A leucine on an accessible strand of the target is the landmark of this site, offering a binder both a nonpolar side chain to lean on and backbone atoms for hydrogen bonding. The target is the large-subunit ribosomal protein L7AE from Bacillales, and the binder is a nanobody of 115 residues. All structures and binding effects described here are computed, and none has been measured.

Target sequence: MDKVHQMLGMAMRAGKVVSGEEQVVSAIRSGAASLVFLSDDAASNARKKITDKCTHYRVPLVTVGSREALGRAIGKPERVTVAVTDPGFADAMRKWCE

Starting nanobody: QVQLVESGGGLVQAGGSLRLSCAASGFTISKLIAYWYRQAPGKEREWVAAIYGARGIIEYADSVKGRFTISRDNAKNTVYLQMNSLKPEDTAVYYCYVQGFRFYWGQGTQVTVSA

The two are predicted to dock like this:
């Protein structure tokens, strides 16, 4: 998981991450999202919304430990959800999670 | 090979209980999101319960809250749905779904609750 967080930071610096519920939902719906991260401590309405969209639009989803950890990975104080918008970064992260 | 196999469905009288099992093979479920969905004849598939990530946070649809219990046994790589106080409206095919880097759906198990 630490290596996935390092890769998230790289993807963020490359301009390949969007964050926040509305931006992530938009990326899921448009087909721009290649992989979505959701914090384990997400509130139930945000959790359900993101998981339902990922299921419907067939976007891979990974849960991570906390919103603080997810935020730190991309240089923010906290984030409940982020989307990686580059298939190459997403595939590399998948290999590290498996 | 990767699969989810549901079991434990059957015919039961109203007020009865059933325990569904969803055994995963070819991948590990302990850090993923596992769900139970159901689909009654002529209706859209609906969410029933979920267990999230390594922390195992649990949520239920309002229609089953207090009657159904989702659980996960990581050593057996299996998700369960304990269904108590069953009603005829619980009659449906129940599907196990695991969400991660891939989308894993089971084939479903029939639950029929007679009046």
């Amino acid at each position: 998981m630490d290596k996935v967080h390092q890769m998230l930071g790289m993807a963020m610096r490359a301009g390949k991450v969007v964050s926040g519920e509305e931006q992530v939902v938009s990326a899921i719906r448009s087909g721009a999202a290649s992989l979505v991260f959701l914090s384990d401590d997400a509130a139930s309405n945000a959790r359900k919304k993101i998981t339902d969209k990922c299921t419907h639009y067939r976007v891979p989803l990974v849960t991570v430990g906390s919103r603080e950890a997810l935020g730190r990975a991309i240089g923010k104080p906290e984030r409940v959800t982020v989307a990686v918008t580059d298939p190459g970064f997403a595939d590399a992260m998948r290999k590290w999670c498996e | 090979q990767v699969q989810l196999v549901e079991s434990g469905g059957g015919l039961v009288q109203a007020g009865g209980s059933l325990r569904l099992s969803c055994a995963a093979s070819g991948f590990t479920i302990s850090k993923l999101i596992a769900y139970w969905y159901r689909q009654a004849p002529g209706k859209e598939r609906e969410w029933v319960a979920a267990i999230y990530g390594a922390r195992g946070i649990i949520e239920y649809a309002d229609s089953v809250k207090g009657r159904f219990t989702i659980s996960r046994d990581n050593a057996k790589n299996t998700v369960y749905l304990q269904m108590n106080s069953l009603k005829p409206e619980d009659t449906a095919v129940y599907y196990c779904y695991v969400q991660g880097f891939r989308f894993y759906w089971g084939q479903g198990t029939q639950v029929t609750v007679s009046a």

Residues are numbered sequentially along each chain, without an antibody numbering scheme. In the starting design, our first running best, the binder's CDR3 loop pairs with that leucine, target Leu61, and sets its Phe101 against target Leu35, Val62, Met93, Arg94 and Cys97. CDR1 reaches target Leu61 and Thr63, while CDR2 faces target Asp40 and Arg47. Every mutation is made in the binder, and each round is compared with the running best.

Round 1 tries p.Tyr52Trp, and predicted affinity is lower. In CDR2, Tyr52 lies against target Arg47, a common pairing of an aromatic ring with arginine. Tryptophan is also aromatic, but its larger ring system may not fit here. The variant cannot be placed reliably on the target, so this is only an inference, and tyrosine stays.

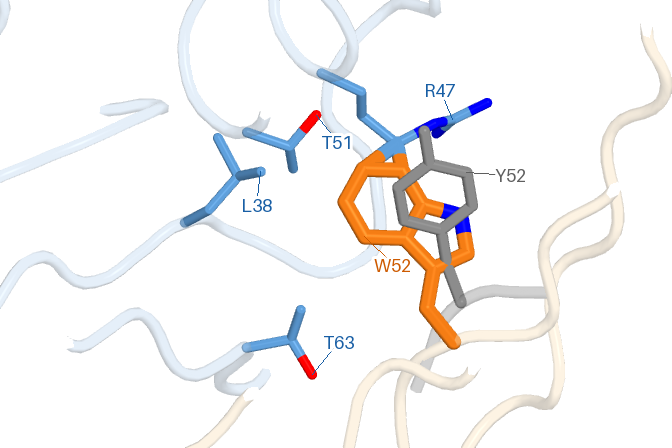
The site of p.Tyr52Trp, with the old side chain in gray, the new one in orange, and target Leu38, Arg47, Thr51 and Thr63 in blue. Here and below, any dashes link polar atoms that lie close in one sampled model; some don't hold up in repeat predictions, and the text doesn't count them.

With p.Gly53Pro/p.Phe103Ala in round 2, predicted affinity is much lower. Gly53 in CDR2 only grazes target Asp40 and Thr63, whereas Phe103 in CDR3 covers target Arg58, Val59 and Pro60. Proline restricts the backbone and alanine removes most of a packing surface. Either could be responsible, and no dependable complex emerges to tell them apart. Both are dropped.

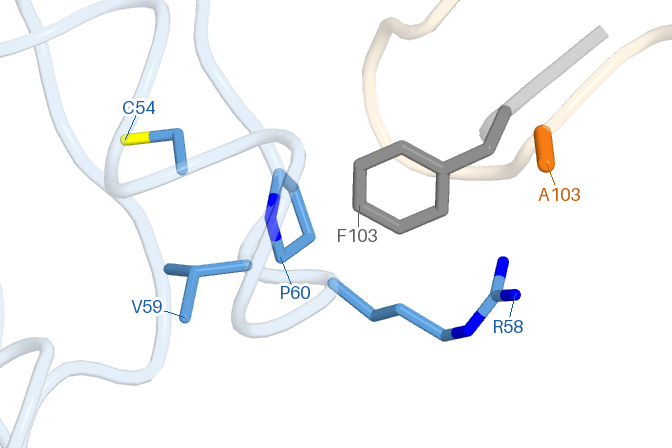
The p.Phe103Ala mutation beside target Cys54, Arg58, Val59 and Pro60.

Round 3 makes p.Gly100Ala, which sharply lowers predicted affinity. Gly100 in CDR3 hydrogen bonds to target Leu61, backbone to backbone. Alanine could in principle make the same bond, but the variant has no clear binding geometry. Its methyl group may crowd this close approach or disfavor the loop shape it requires, so glycine is kept.

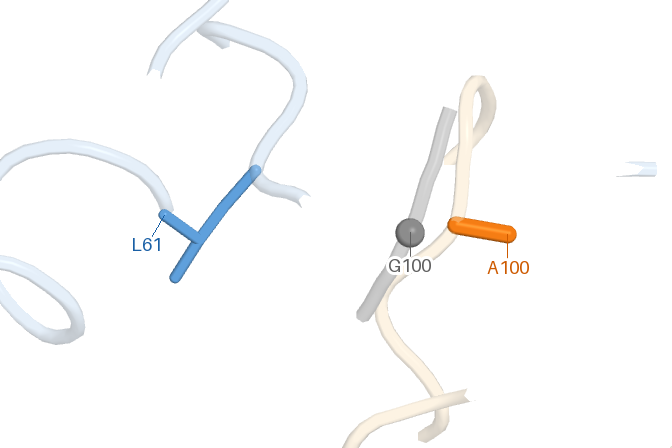
A view of p.Gly100Ala with target Leu61.

In round 4, p.Gly53Leu gives a much lower predicted affinity and is discarded. The glycine has only glancing contact with target Asp40 and Thr63, yet with leucine the nanobody's position becomes uncertain. A residue that contributes little contact may still matter because it leaves room or lets a loop turn.

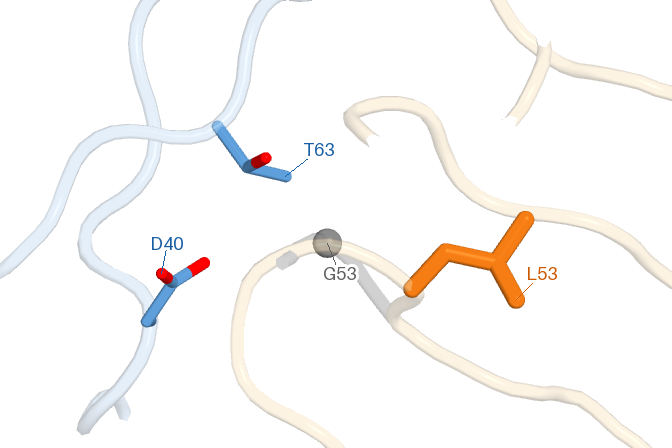
The p.Gly53Leu variant laid onto the earlier design's pose, near target Asp40 and Thr63.

Round 5 introduces p.Tyr97Gln, and predicted affinity falls far below that of the running best. At the base of CDR3, Tyr97 both hydrogen bonds to and rests against Thr55, on a target helix. Glutamine remains polar but lacks the broad ring, which may be the important part. Its own contacts cannot be assigned, and it is not kept.

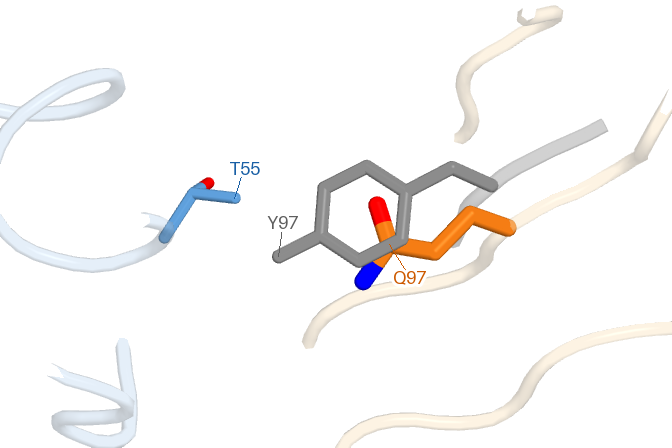
The p.Tyr97Gln mutation next to target Thr55.

For p.Arg55Asn, in round 6, predicted affinity is lower. The CDR2 arginine lies along target Asp40 and hydrogen bonds to the backbone of target Gly65. Asparagine is shorter and neutral, plausibly a poorer partner for an acidic loop, although there is no trustworthy structure to check. Arginine remains.

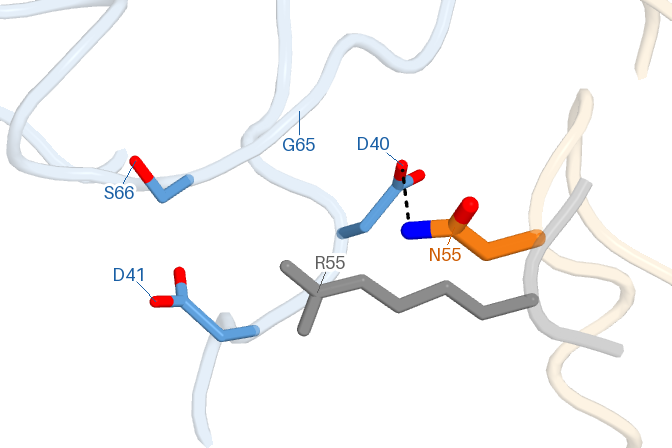
The site of p.Arg55Asn with target Asp40, Asp41, Gly65 and Ser66.

Round 7 tests p.Glu59Tyr, with much lower predicted affinity as the result. Glu59 in CDR2 forms a salt bridge with target Arg47. Tyrosine gives up the negative charge and adds bulk, and the variant finds no well-defined placement. Charge pairing probably matters here, and glutamate is retained.

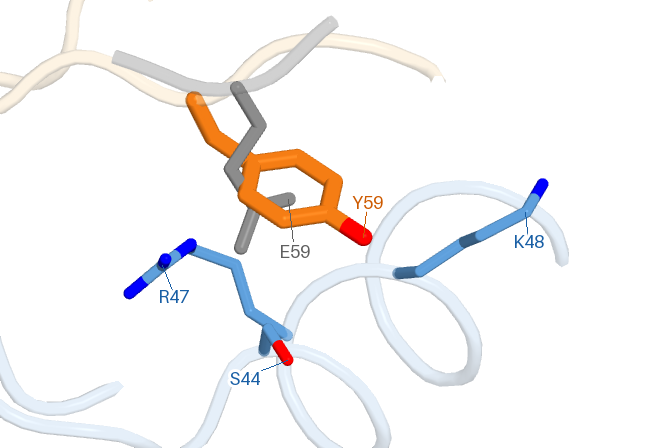
The p.Glu59Tyr mutation facing target Ser44, Arg47 and Lys48.

Round 8 brings p.Tyr52Asp, and predicted affinity is far lower. An acid near target Arg47 is reasonable on paper, but it replaces the ring that leans on that arginine, and the modelled complex becomes unreliable. Together with the tryptophan result, this suggests that tyrosine's size and shape suit the position. The starting design is still the running best.

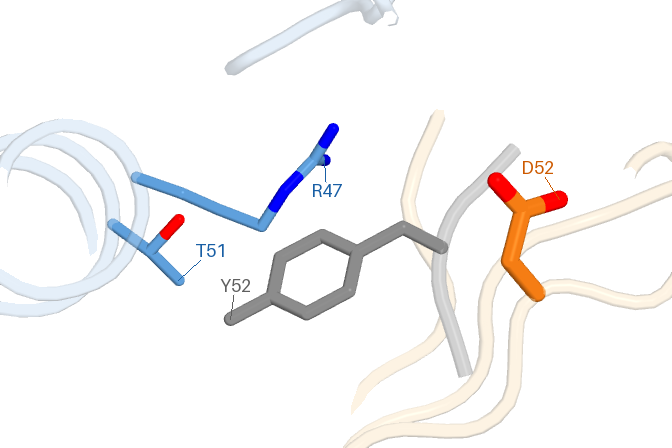
A view of p.Tyr52Asp with target Arg47 and Thr51.

Round 9 tries p.Gln99Thr, and predicted affinity is much higher. In CDR3, Gln99 hydrogen bonds to target Thr55 and the backbone of target Thr51 while touching target Leu61. The shorter, branched threonine keeps the Leu61 packing and bonds to that residue's backbone instead, which may secure the loop along the strand.

The surroundings adjust too. Binder Tyr35 now meets target Thr51, binder Phe101 reaches target Phe37, and binder Tyr37 gains a hydrogen bond to target Thr55 as binder Tyr97 loses its own. Hydrogen bonds from binder Lys31 to target Thr63 and from binder Arg55 to target Gly65 also disappear. This variant becomes the running best.

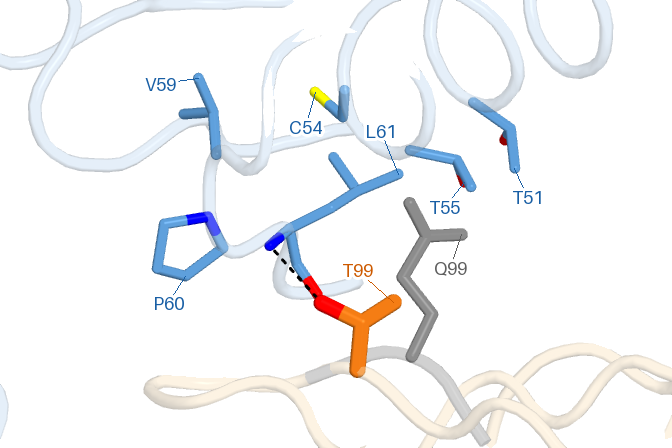
The p.Gln99Thr mutation among target Thr51, Cys54, Thr55, Val59, Pro60 and Leu61.

In round 10, p.Arg55His/p.Arg102Tyr leaves predicted affinity much lower. In the running best, binder Arg55 forms a salt bridge with target Asp40 and bonds to its backbone. Arg102 in CDR3 pairs with target Glu98, despite lying against the like-charged target Arg94. The replacements probably forfeit both charge pairs, but the variant's arrangement is unresolved and their effects cannot be separated. Neither is kept.

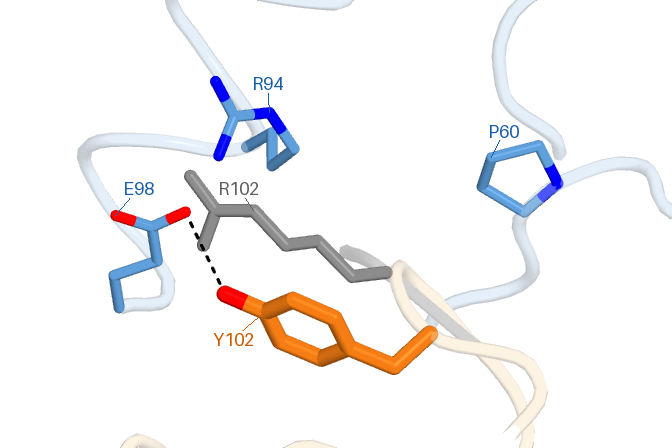
The p.Arg102Tyr mutation near target Pro60, Arg94 and Glu98.

Round 11 combines p.Ile58Thr/p.Phe103Gln, and predicted affinity drops steeply. Ile58 in CDR2 has no lasting contact with the target, while binder Phe103 rests on target Arg58 and Pro60. Polar glutamine may suit that surface poorly, though threonine could also disturb CDR2 from within. The pair yields no convincing complex and is set aside.

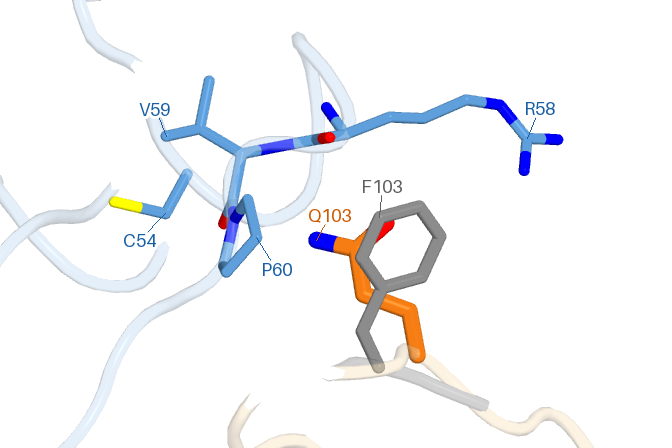
The site of p.Phe103Gln with target Cys54, Arg58, Val59 and Pro60.

With p.Thr99His in round 12, predicted affinity is far lower. Thr99 sits against target Leu61 and bonds to its backbone, whereas the histidine variant has no settled position. Since both flexible glutamine and compact threonine can be accommodated, a rigid ring may be the difficulty. Threonine stays.

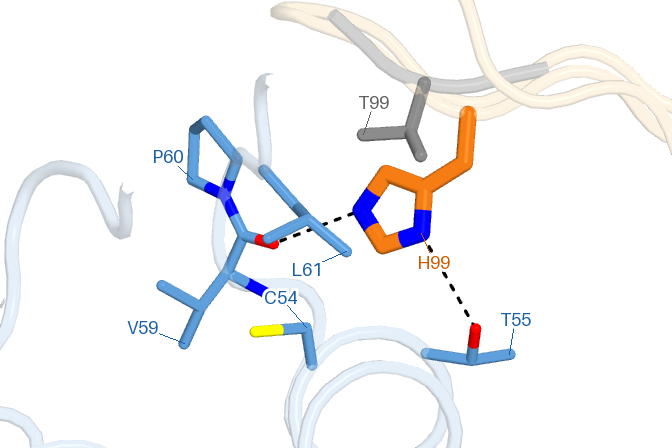
A view of p.Thr99His with target Cys54, Thr55, Val59, Pro60 and Leu61.

Round 13 makes p.Phe103Ile, which gives a much higher predicted affinity. Phenylalanine at this stage contacts target Arg58 and Pro60, and isoleucine holds both while regaining target Val59. A branched aliphatic group may follow this loop more closely than a flat ring does.

Elsewhere, binder Tyr52 gains a hydrogen bond to target Thr51, and binder Glu59 settles against target Lys48. There are apparent costs, since binder Arg45 approaches the like-charged target Arg58 and binder Phe101 loses a backbone hydrogen bond to target Arg94. Ile103 joins Thr99 in the running best.

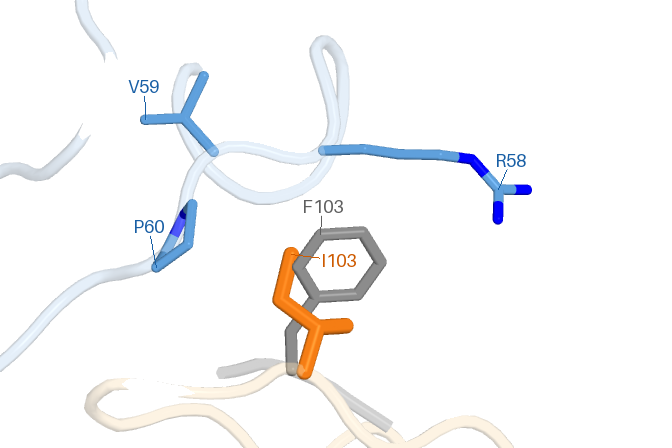
The p.Phe103Ile mutation beside target Arg58, Val59 and Pro60.

In round 14, p.Tyr97Asn lowers predicted affinity. Tyr97 still leans on target Thr55, but the short asparagine makes no persistent contact. Packing also lapses between binder Trp47 and target Lys48, and between binder Thr99 and target Leu61, although binder Arg45 no longer crowds target Arg58. As with glutamine, an amide seems a poor substitute for the ring, and tyrosine is kept.

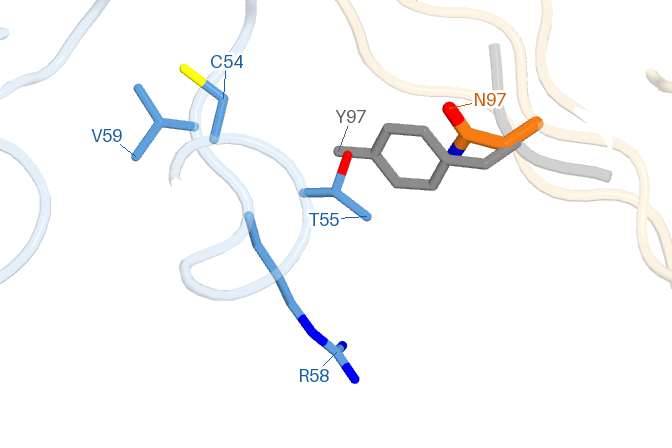
The site of p.Tyr97Asn with target Cys54, Thr55, Arg58 and Val59.

Round 15 tests p.Arg102Lys/p.Tyr104Arg, and predicted affinity comes out much lower. Binder Arg102 lies against target Arg94 and Glu98, forming a salt bridge with the latter, which binder Tyr104 only brushes. Lysine keeps the charge but changes the reach, and the new arginine adds positive charge to a loop already near target Arg94. With no reliable structure, the cause stays open, and both mutations are dropped.

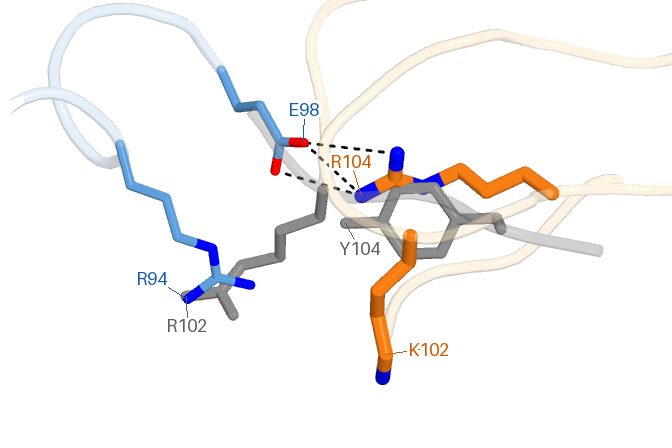
The p.Arg102Lys/p.Tyr104Arg mutations with target Arg94 and Glu98.

For p.Arg102Ile, in round 16, predicted affinity is lower. Isoleucine still touches target Arg94 and removes the like-charge pairing, but it gives up the salt bridge and packing with target Glu98. Target Thr55 also loses its hydrogen bond with binder Tyr37 and its packing with binder Tyr97. Arginine's contacts appear to outweigh its repulsion, and it remains.

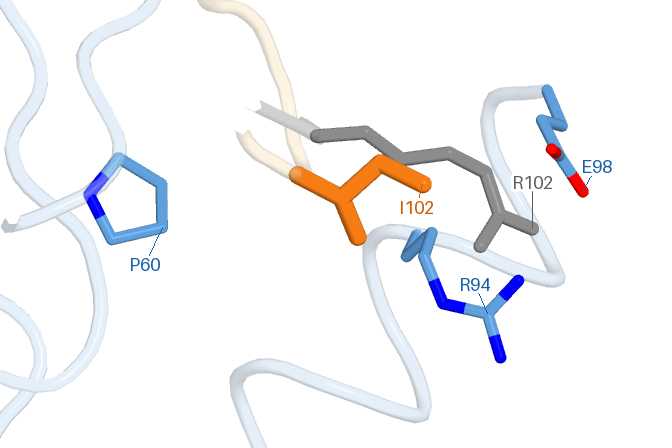
A view of p.Arg102Ile with target Pro60, Arg94 and Glu98.

Round 17 combines p.Tyr35Ser/p.Arg55Lys, and predicted affinity is higher. In CDR1, serine gives up the tyrosine's contact with target Thr51. In CDR2, Arg55 by now only rests against target Asp40, whereas lysine also forms a salt bridge with it. The close approach of binder Arg45 to target Arg58 disappears as well. Better electrostatics may explain the gain, but neither mutation is tested alone, so the credit belongs to the pair. Both are carried forward.

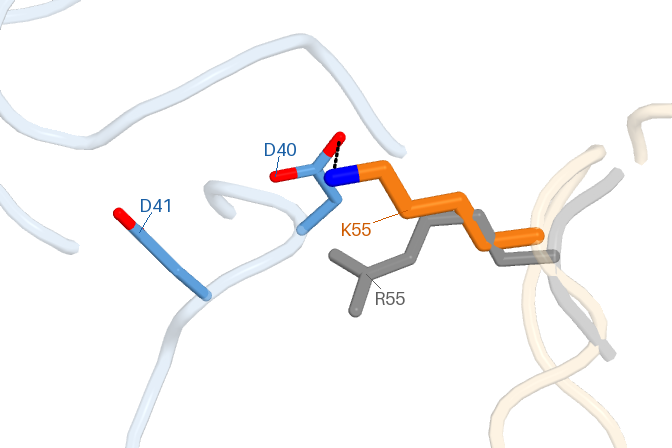
The p.Arg55Lys mutation next to target Asp40 and Asp41.

The overall best design is p.Tyr35Ser/p.Arg55Lys/p.Gln99Thr/p.Phe103Ile. Its predicted affinity is much higher than that of the starting nanobody, and its interface is modelled with confidence.

Final nanobody: QVQLVESGGGLVQAGGSLRLSCAASGFTISKLIASWYRQAPGKEREWVAAIYGAKGIIEYADSVKGRFTISRDNAKNTVYLQMNSLKPEDTAVYYCYVTGFRIYWGQGTQVTVSA

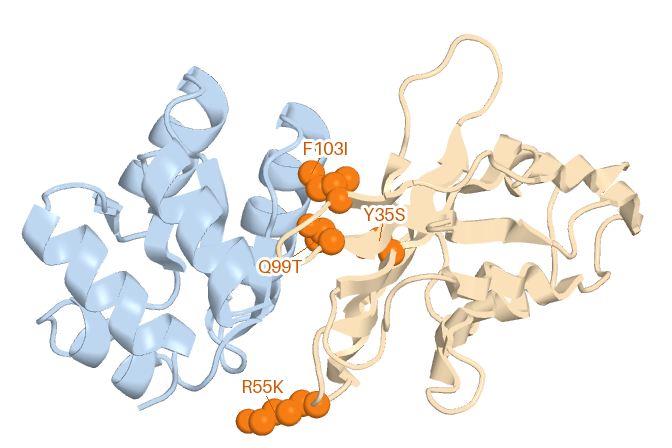
The whole final complex, with the target in pale blue, the binder in pale orange, and side chains that differ from the start as orange spheres.

The predictions favor a binder whose CDR3 fits closely along the target strand at Leu61, with a compact threonine at binder position 99 and glycine at 100, both bonding to the target backbone. Nonpolar side chains complete this core. Binder Phe101, never varied, covers the patch around target Leu35, Phe37, Val62 and Met93, and at binder position 103 isoleucine is preferred to phenylalanine against target Arg58 to Pro60. Along the target helix, the favored residues are tyrosines at binder positions 52, against target Arg47 and Thr51, and 97, against target Thr55, with support from framework Tyr37, Trp47 and Trp105.

Around this core, the predictions favor complementary charges: binder Glu59 with target Arg47 and Lys48, binder Arg102 with target Glu98, and a long basic residue at binder position 55 with target Asp40, in the best design a lysine accompanied by binder Ser35. They disfavor removing those charges, adding side chains at binder Gly53 or Gly100, placing histidine at 99, shrinking Tyr97 to an amide, or exchanging Tyr52 for a larger ring or a short acid.